Interviewer: The target is a CBS domain-containing protein, with this sequence: MEDVSGVSNTKATKAKKVHIIHSKRRLLMLQRKEELSHNIRYISKVPVSLVMDTEFLTLHPSDSLSKLVQELRGEESSAVVIDGEGKLLGFVTMKDLLNFFAPPKRYSIVGLDLLKRYSINRASRVEDIMVKKPITIHVDENLGRAIQIMLETGKHHLPVVDDENRVHGVLEVKDIIRLIRIVSY

The starting binder is a nanobody, numbered sequentially along its chain: QVQLQESGGGLVQPGGSLRLSCAASGFTVSDYHIYWVRQAPEKGLEWVSTIAAGSGRPYYADSVKGRFTVSRDNAKNTLYLQMNSLKPEDAAQYYCAKLARSRHSDDPDYRGQGTQVTVSS

Structure prediction before any mutation:
Amino acid sequence: MEDVSGVSNTKATKAKKVHIIHSKRRLLMLQRKEELSHNIRYISKVPVSLVMDTEFLTLHPSDSLSKLVQELRGEESSAVVIDGEGKLLGFVTMKDLLNFFAPPKRYSIVGLDLLKRYSINRASRVEDIMVKKPITIHVDENLGRAIQIMLETGKHHLPVVDDENRVHGVLEVKDIIRLIRIVSY
Amino acid sequence: QVQLQESGGGLVQPGGSLRLSCAASGFTVSDYHIYWVRQAPEKGLEWVSTIAAGSGRPYYADSVKGRFTVSRDNAKNTLYLQMNSLKPEDAAQYYCAKLARSRHSDDPDYRGQGTQVTVSS
Repeated sequence: MEDVSGVSNTKATKAKKVHIIHSKRRLLMLQRKEELSHNIRYISKVPVSLVMDTEFLTLHPSDSLSKLVQELRGEESSAVVIDGEGKLLGFVTMKDLLNFFAPPKRYSIVGLDLLKRYSINRASRVEDIMVKKPITIHVDENLGRAIQIMLETGKHHLPVVDDENRVHGVLEVKDIIRLIRIVSY
Repeated sequence: QVQLQESGGGLVQPGGSLRLSCAASGFTVSDYHIYWVRQAPEKGLEWVSTIAAGSGRPYYADSVKGRFTVSRDNAKNTLYLQMNSLKPEDAAQYYCAKLARSRHSDDPDYRGQGTQVTVSS
């Protein structure tokens, strides 16, 4: 007997028919989801090292705030803060700069306190502003993992590092979109 | 002006071989990561292979690893995709693409027009 299904009686045959009808509609919906997931999966396997920006802006923690402001120009939106060996110490975005200069949500009306804060801020260095434990991605990871991190954390920039915490690049959402545009044309 | 021109597609039998070319003009191929991607009817875009800028280190999708070999001839400013042991599922339009390595560059991202690979008995 080639059919080793045990040829069920009426109950199994009825369930088979209902299963087939629901399976056709379910299969169509799953095929649509599978096609979308499949396309993302193919793009998602591209290594981040092939998409990341390798001409990222670098700073040192002792650099002045003035230097940071001057370097963040044009299309620059972030800087990697490194030590003398190229190891990641921190990360700074345009948003971090805005937050640094933003007034407190609730002001003390004592004006001398405010003037003192602005005076201290003008003497500040990059290390006073930077995110000291930024969310990163390993250079051996792929875009699928990068996209997951960006969606989960809301970060638009990920410093790309190796096992020795050396910076290889910065992956930005715009870099991923550029890849998608090229392959979608 | 930046251009990429694919060629070498055609009709082959299962198990056969083809060599695709991607001739570049307007830029030096060794300065960029160059991607091979493919699209079959009713399938999404699939990354196939990339040759890394500078080093020329090759990368392959699991579906083609061991069968395809990407290479670069800097003197001809051309890349090649050697496709061996071709399967019906390899039938697709094949494109090569260049992605600018810096967000500050005016250098455009570009994808060629593609070349068709058909695998049938």

Every structure and outcome here reflects a computed view of the interface, with nothing measured in a lab.

The first trial pairs Leu99Ile with Ala100Tyr in the binder's CDR3 loop. What happens?

Designer: Computed binding stays about level, so the starting design remains the baseline. Ile99 rests against target Leu179 and Ile182, as leucine does. Ala100 hydrogen-bonds to target Arg178 through its backbone, while Tyr100 both bonds to and lies against that arginine, for no net gain from the pair.

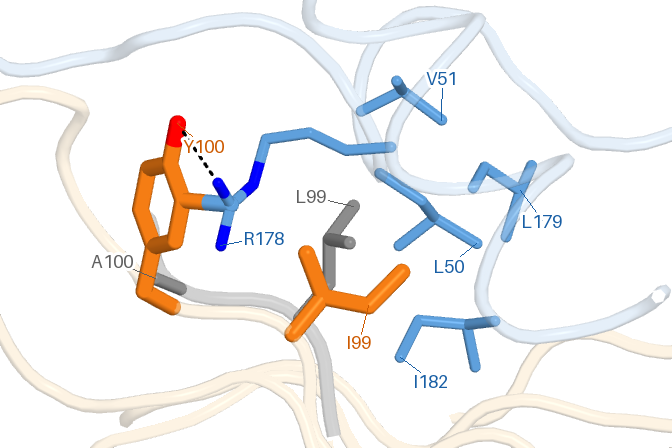
Leu99Ile and Ala100Tyr near target Arg178, Leu179 and Ile182, with old side chains gray, new ones orange and target residues blue. Throughout, dashed lines are the polar contacts of just the one model drawn; the text follows the consensus of the predictions, so the two can differ.

Interviewer: What about Arg101Pro, in the same loop?

Designer: Predicted affinity is higher, and this becomes the baseline. Arg101 only grazes target Thr54 and Arg178, whereas the backbone of Pro101 hydrogen-bonds with Thr54, including its main chain. Proline's ring restricts the backbone, which may hold the loop in a suitable shape.

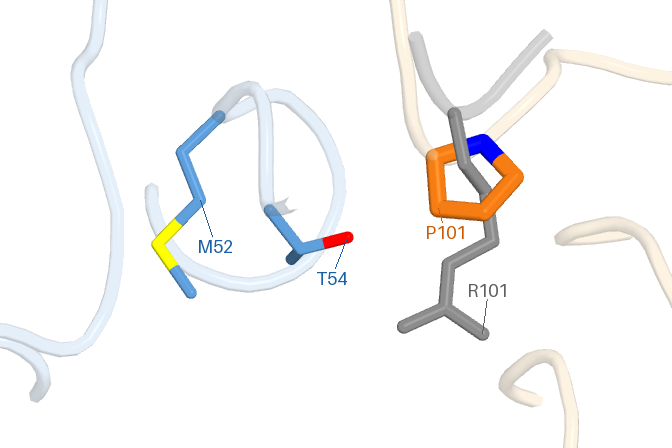
Arg101Pro beside target Met52 and Thr54.

Interviewer: And Asp109Tyr, near the end of CDR3?

Designer: The modelled interaction gets far weaker. Asp109 forms a salt bridge with target Arg178 and touches Ile182. With tyrosine, the binder has no reliable placement, plausibly because the charge pairing is gone.

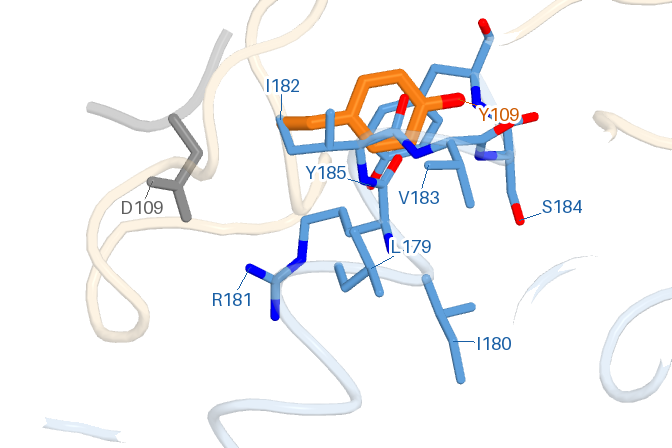
Asp109Tyr laid onto the earlier design's pose, with target Leu179 through Tyr185.

Interviewer: How does Pro101Tyr compare with the baseline?

Designer: It underperforms in silico. Tyr101 merely brushes target Thr54 and Glu55, without proline's backbone bonds, and binder Arg103 stops packing against target Asp175. A larger side chain seems no substitute for loop shape.

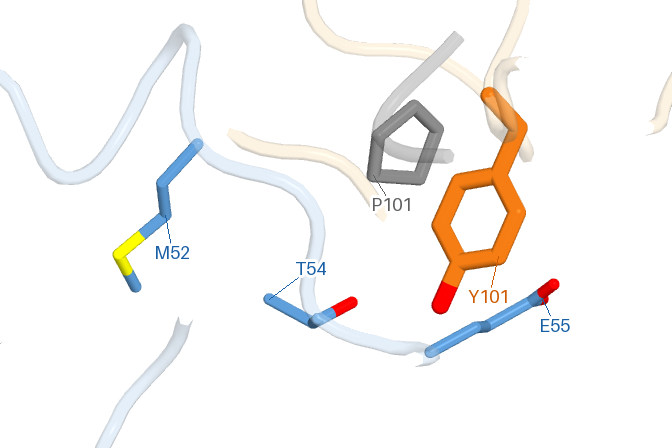
Pro101Tyr with target Met52, Thr54 and Glu55.

Interviewer: What does Asp109Trp do?

Designer: Computed binding goes down sharply, and no dependable pose emerges. Like tyrosine, tryptophan is bulky and uncharged, so it cannot replace the salt bridge to target Arg178.

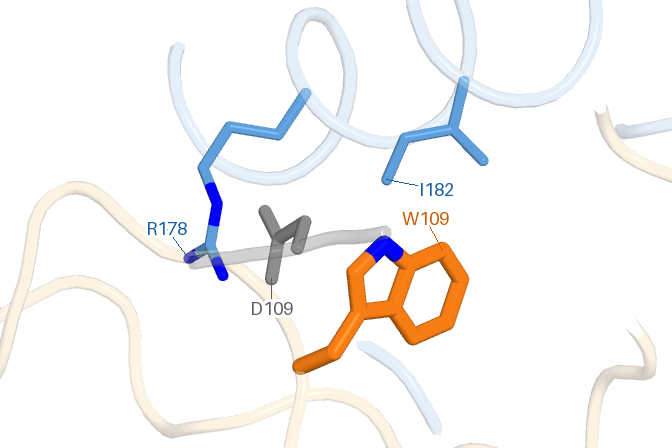
Asp109Trp with target Arg178 and Ile182.

Interviewer: How about His104Arg, also in CDR3?

Designer: Predicted affinity is essentially unchanged, so histidine stays. His104 touches target Glu75 and hydrogen-bonds to Glu76. Arginine makes a salt bridge with Glu76, but binder Leu99 loses contact with target Arg178, and these changes may cancel out.

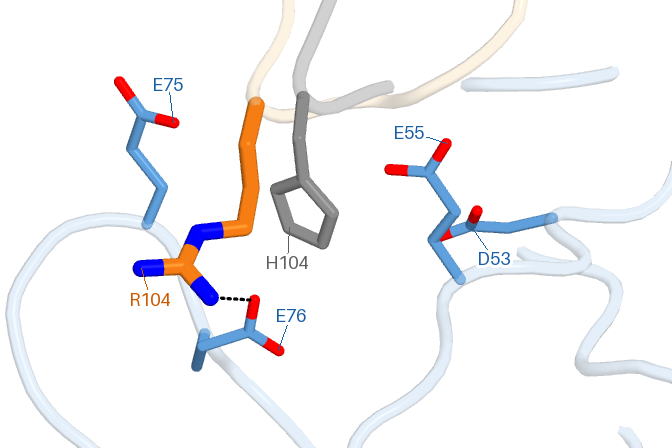
His104Arg among target Asp53, Glu55, Glu75 and Glu76.

Interviewer: And Pro101Asn?

Designer: It is predicted to bind worse. The bonds to target Thr54 give way to a faint contact with Asp53. Binder Leu99, Ser102 and Arg103 also lose contacts with target Arg178, Asp53 and Glu172, respectively, which suggests that proline organizes its neighbours too.

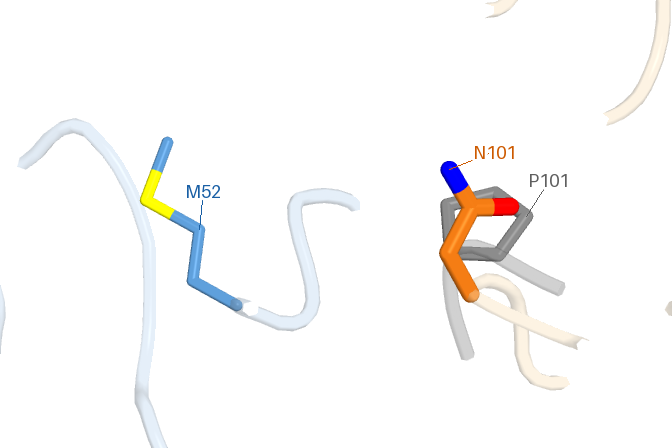
Pro101Asn near target Met52, with the old binder laid onto the new pose.

Interviewer: In CDR2, what comes of Tyr59Leu?

Designer: Predicted affinity is far lower. Tyr59 lies against target Pro47 and Leu50, and the leucine variant cannot be placed with confidence. Hydrophobicity alone seems insufficient here, and the ring's reach and flat face may matter.

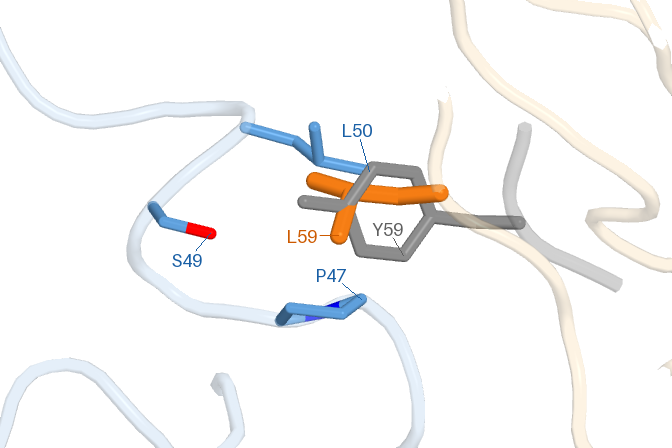
Tyr59Leu with target Pro47, Ser49 and Leu50.

Interviewer: What if His33Phe, in CDR1, comes together with His104Arg?

Designer: The pair underperforms badly in silico. In the baseline, His33 sits against target Leu50 and His104 meets target Glu75 and Glu76, but the variant's pose is too uncertain to read. His104Arg alone changes little, so suspicion falls on Phe33, though a combined effect is possible.

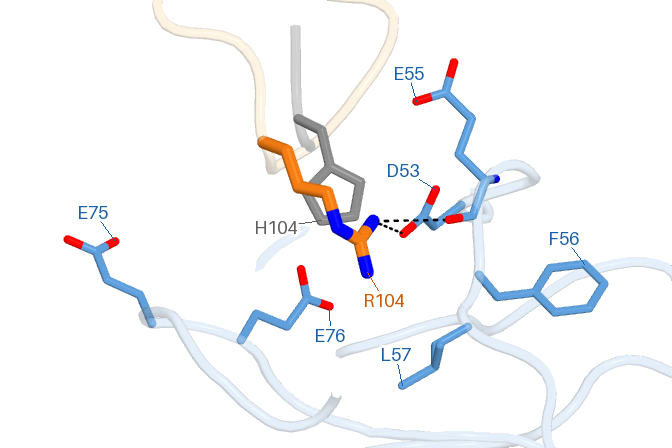
His104Arg with target Asp53, Glu55, Glu75 and Glu76.

Interviewer: How does Thr50Trp fare, in CDR2?

Designer: Computed binding drops steeply, leaving no trustworthy pose. The binder's small Thr50 fits against the target's Leu50, and there is probably no room there for tryptophan.

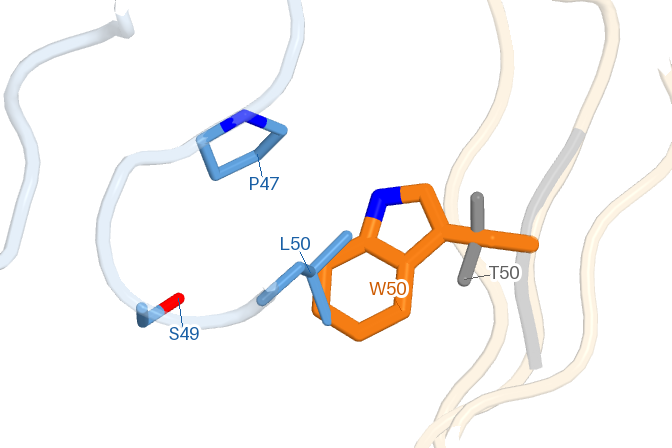
Thr50Trp laid onto the earlier design's pose, near target Pro47, Ser49 and Leu50.

Interviewer: And Lys98Val, at the base of CDR3?

Designer: The modelled interaction gets weaker. Either residue hardly reaches target Ile182, so direct contact doesn't explain it. However, binder Pro101 loses its bond to the target's Thr54 backbone, Ser102 its bond to target Glu55, and Arg103 its packing against target Asp175. The branched valine may shift the loop.

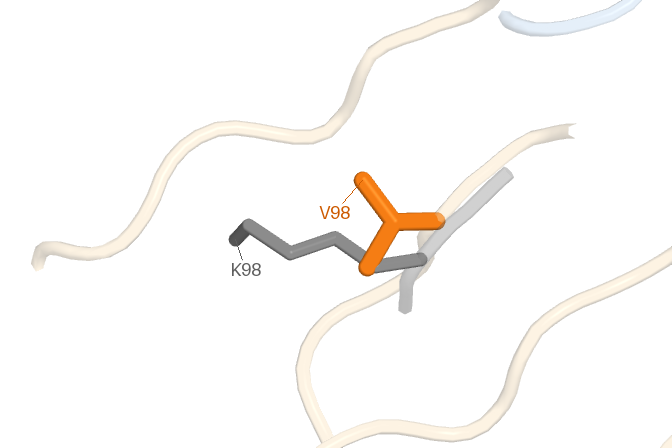
Lys98Val, with no target residue close enough to be drawn.

Interviewer: What about Tyr35Arg in CDR1 with Tyr59Arg in CDR2?

Designer: That design is predicted to bind far worse, with no convincing placement. Tyr35 hydrogen-bonds to the backbone of target Leu50 and touches Leu179, while Tyr59 covers target Pro47 and Leu50. Charged side chains probably suit this nonpolar patch poorly, but the trial cannot separate the two substitutions.

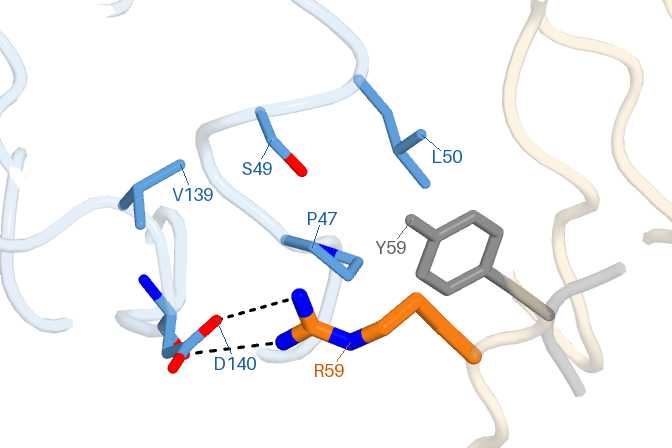
Tyr59Arg with target Pro47, Ser49, Leu50, Val139 and Asp140.

Interviewer: What does His33Met do by itself?

Designer: Predicted affinity is much lower. Histidine's contact with target Leu50 gives way to an unresolved pose. Taken with the phenylalanine trial, this suggests a need for histidine's compact shape or polarity, even beside a leucine.

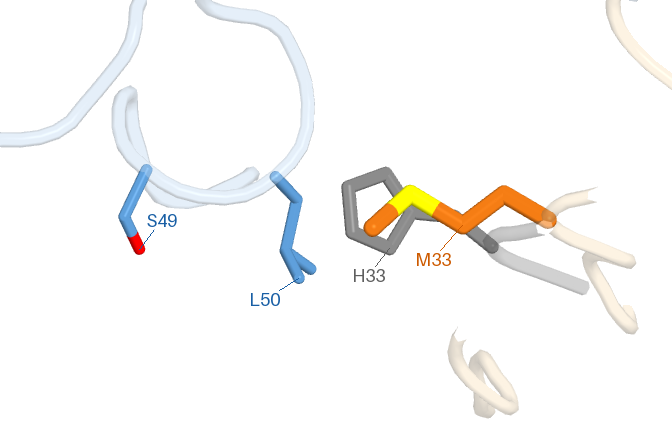
His33Met beside target Ser49 and Leu50.

Interviewer: How about Ala100Ser with Pro108Asp, both in CDR3?

Designer: Computed binding goes up, and both enter the baseline. Ser100 keeps the backbone bond to target Arg178, and position 108 has no lasting target contact before or after. Binder Arg103 gains a hydrogen bond to the backbone of target Val170, while Ser102 loses its bond to target Asp53 and Arg111 its packing against target Tyr185. The loop may settle differently, but the contacts don't clearly explain the gain, and neither substitution can take sole credit.

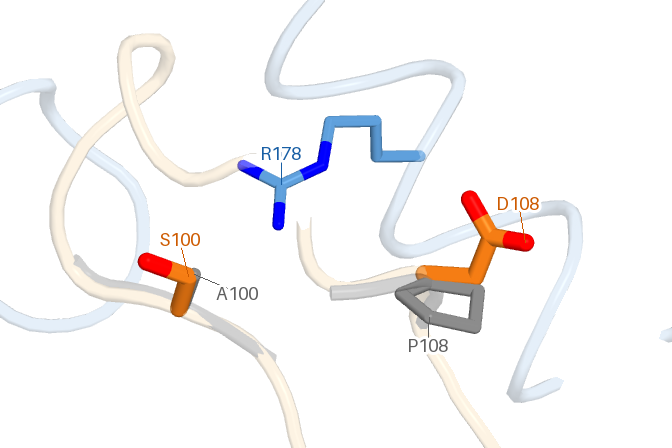
Ala100Ser and Pro108Asp with target Arg178.

Interviewer: And Leu99Tyr?

Designer: The modelled interaction gets stronger, making this the new baseline. Tyr99 keeps leucine's contacts with target Leu179 and Ile182 and also lies against Val51 and Arg178. It hydrogen-bonds to target Arg178 and to the backbones of Val51 and Asp175. A ring tipped with a hydroxyl seems to serve both the nonpolar and polar parts of this site, as leucine and isoleucine cannot.

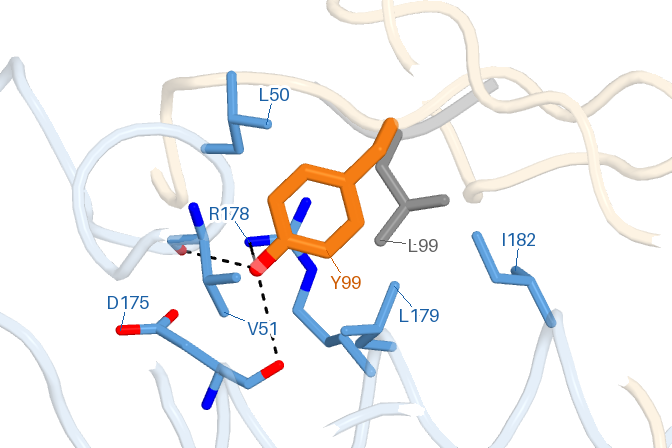
Leu99Tyr among target Val51, Asp175, Arg178, Leu179 and Ile182.

Interviewer: What happens with Tyr35Val?

Designer: It underperforms by a wide margin in silico. Tyr35 touches target Val46 and Leu179 and bonds to the Leu50 backbone, whereas valine, apparently too short, holds no stable target contact. Binder Arg111 also loses its bond to the backbone of target Ile182.

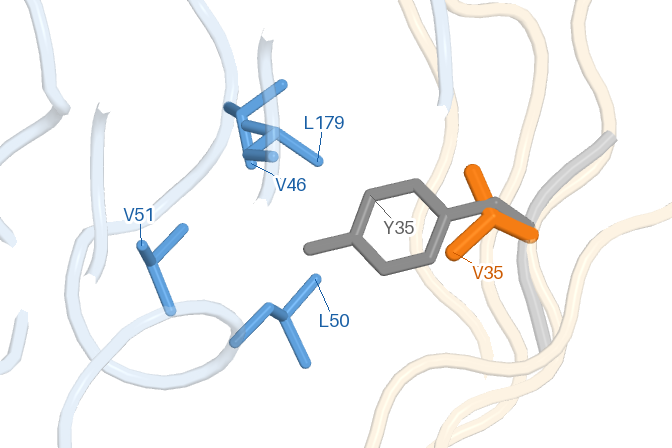
Tyr35Val with target Val46, Leu50, Val51 and Leu179.

Interviewer: And Asp106Glu, in CDR3?

Designer: Computed binding hardly moves, so the baseline stands. Neither residue engages the target consistently, and the charge is the same.

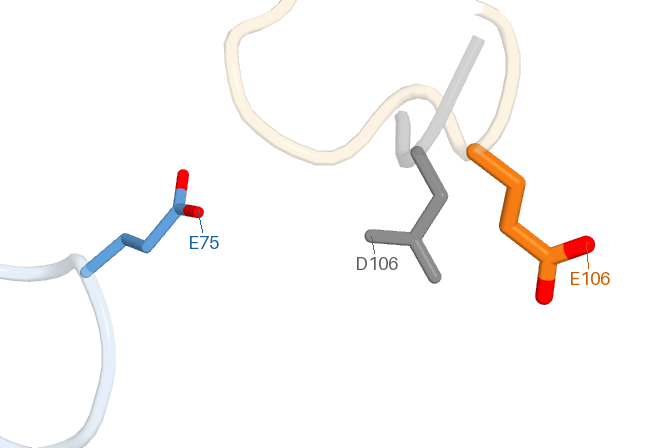
Asp106Glu with target Glu75.

Interviewer: What about Ala97Arg, where CDR3 begins?

Designer: It performs about the same in silico and is not kept. Arg97 retains alanine's contact with target Ile182 and adds a hydrogen bond to its backbone. But binder Arg111 loses its own bond there, and Asp109 loses both its packing against Ile182 and its salt bridge to target Arg178. The losses may offset the gain.

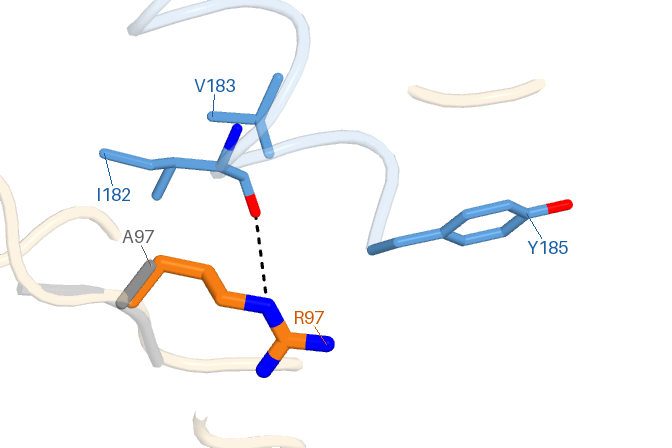
Ala97Arg with target Ile182, Val183 and Tyr185.

Interviewer: Which design comes out best overall?

Designer: The one carrying Leu99Tyr, Ala100Ser, Arg101Pro and Pro108Asp. It is predicted to bind far better than the start, with a confidently modelled interface. Its sequence is: QVQLQESGGGLVQPGGSLRLSCAASGFTVSDYHIYWVRQAPEKGLEWVSTIAAGSGRPYYADSVKGRFTVSRDNAKNTLYLQMNSLKPEDAAQYYCAKYSPSRHSDDDDYRGQGTQVTVSS

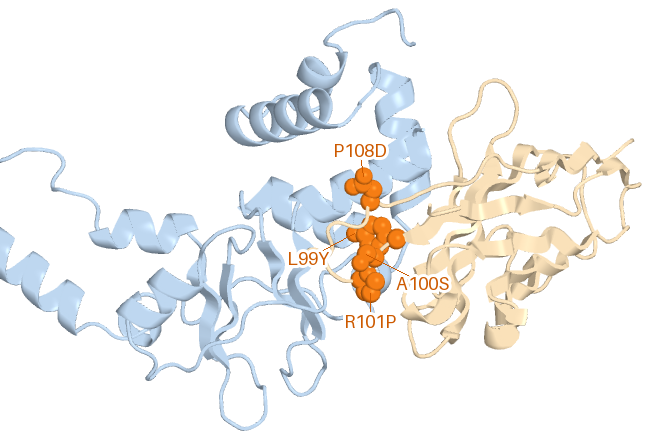
The whole final complex, with the target pale blue, the binder pale orange and the side chains that differ from the start as orange spheres.

Interviewer: So what does this target want from a binder?

Designer: Around target Pro47 and Leu50, the predictions favor keeping the binder's compact His33, small Thr50, and tyrosines at 35 and 59. Framework Leu45, Glu46, Trp47 and Arg111 also make contact, though no trial varies them.

Along the target helix bearing Arg178 and Ile182, they favor an aromatic that can hydrogen-bond at binder position 99 and a small acidic residue at 109. Proline is preferred at 101, apparently to shape CDR3 against target Thr54, alongside Lys98 and the pairing of Ser100 with Asp108. The binder's positive Arg103, also never varied, meets target Asp53, Glu172 and Asp175, while position 104 accepts histidine or arginine.

The predictions argue against bulky aromatics at binder positions 50 and 109, nonpolar replacements for His33, and shorter aliphatic side chains or a pair of arginines at 35 and 59. They also suggest judging any new contact by what the rest of the interface gives up for it.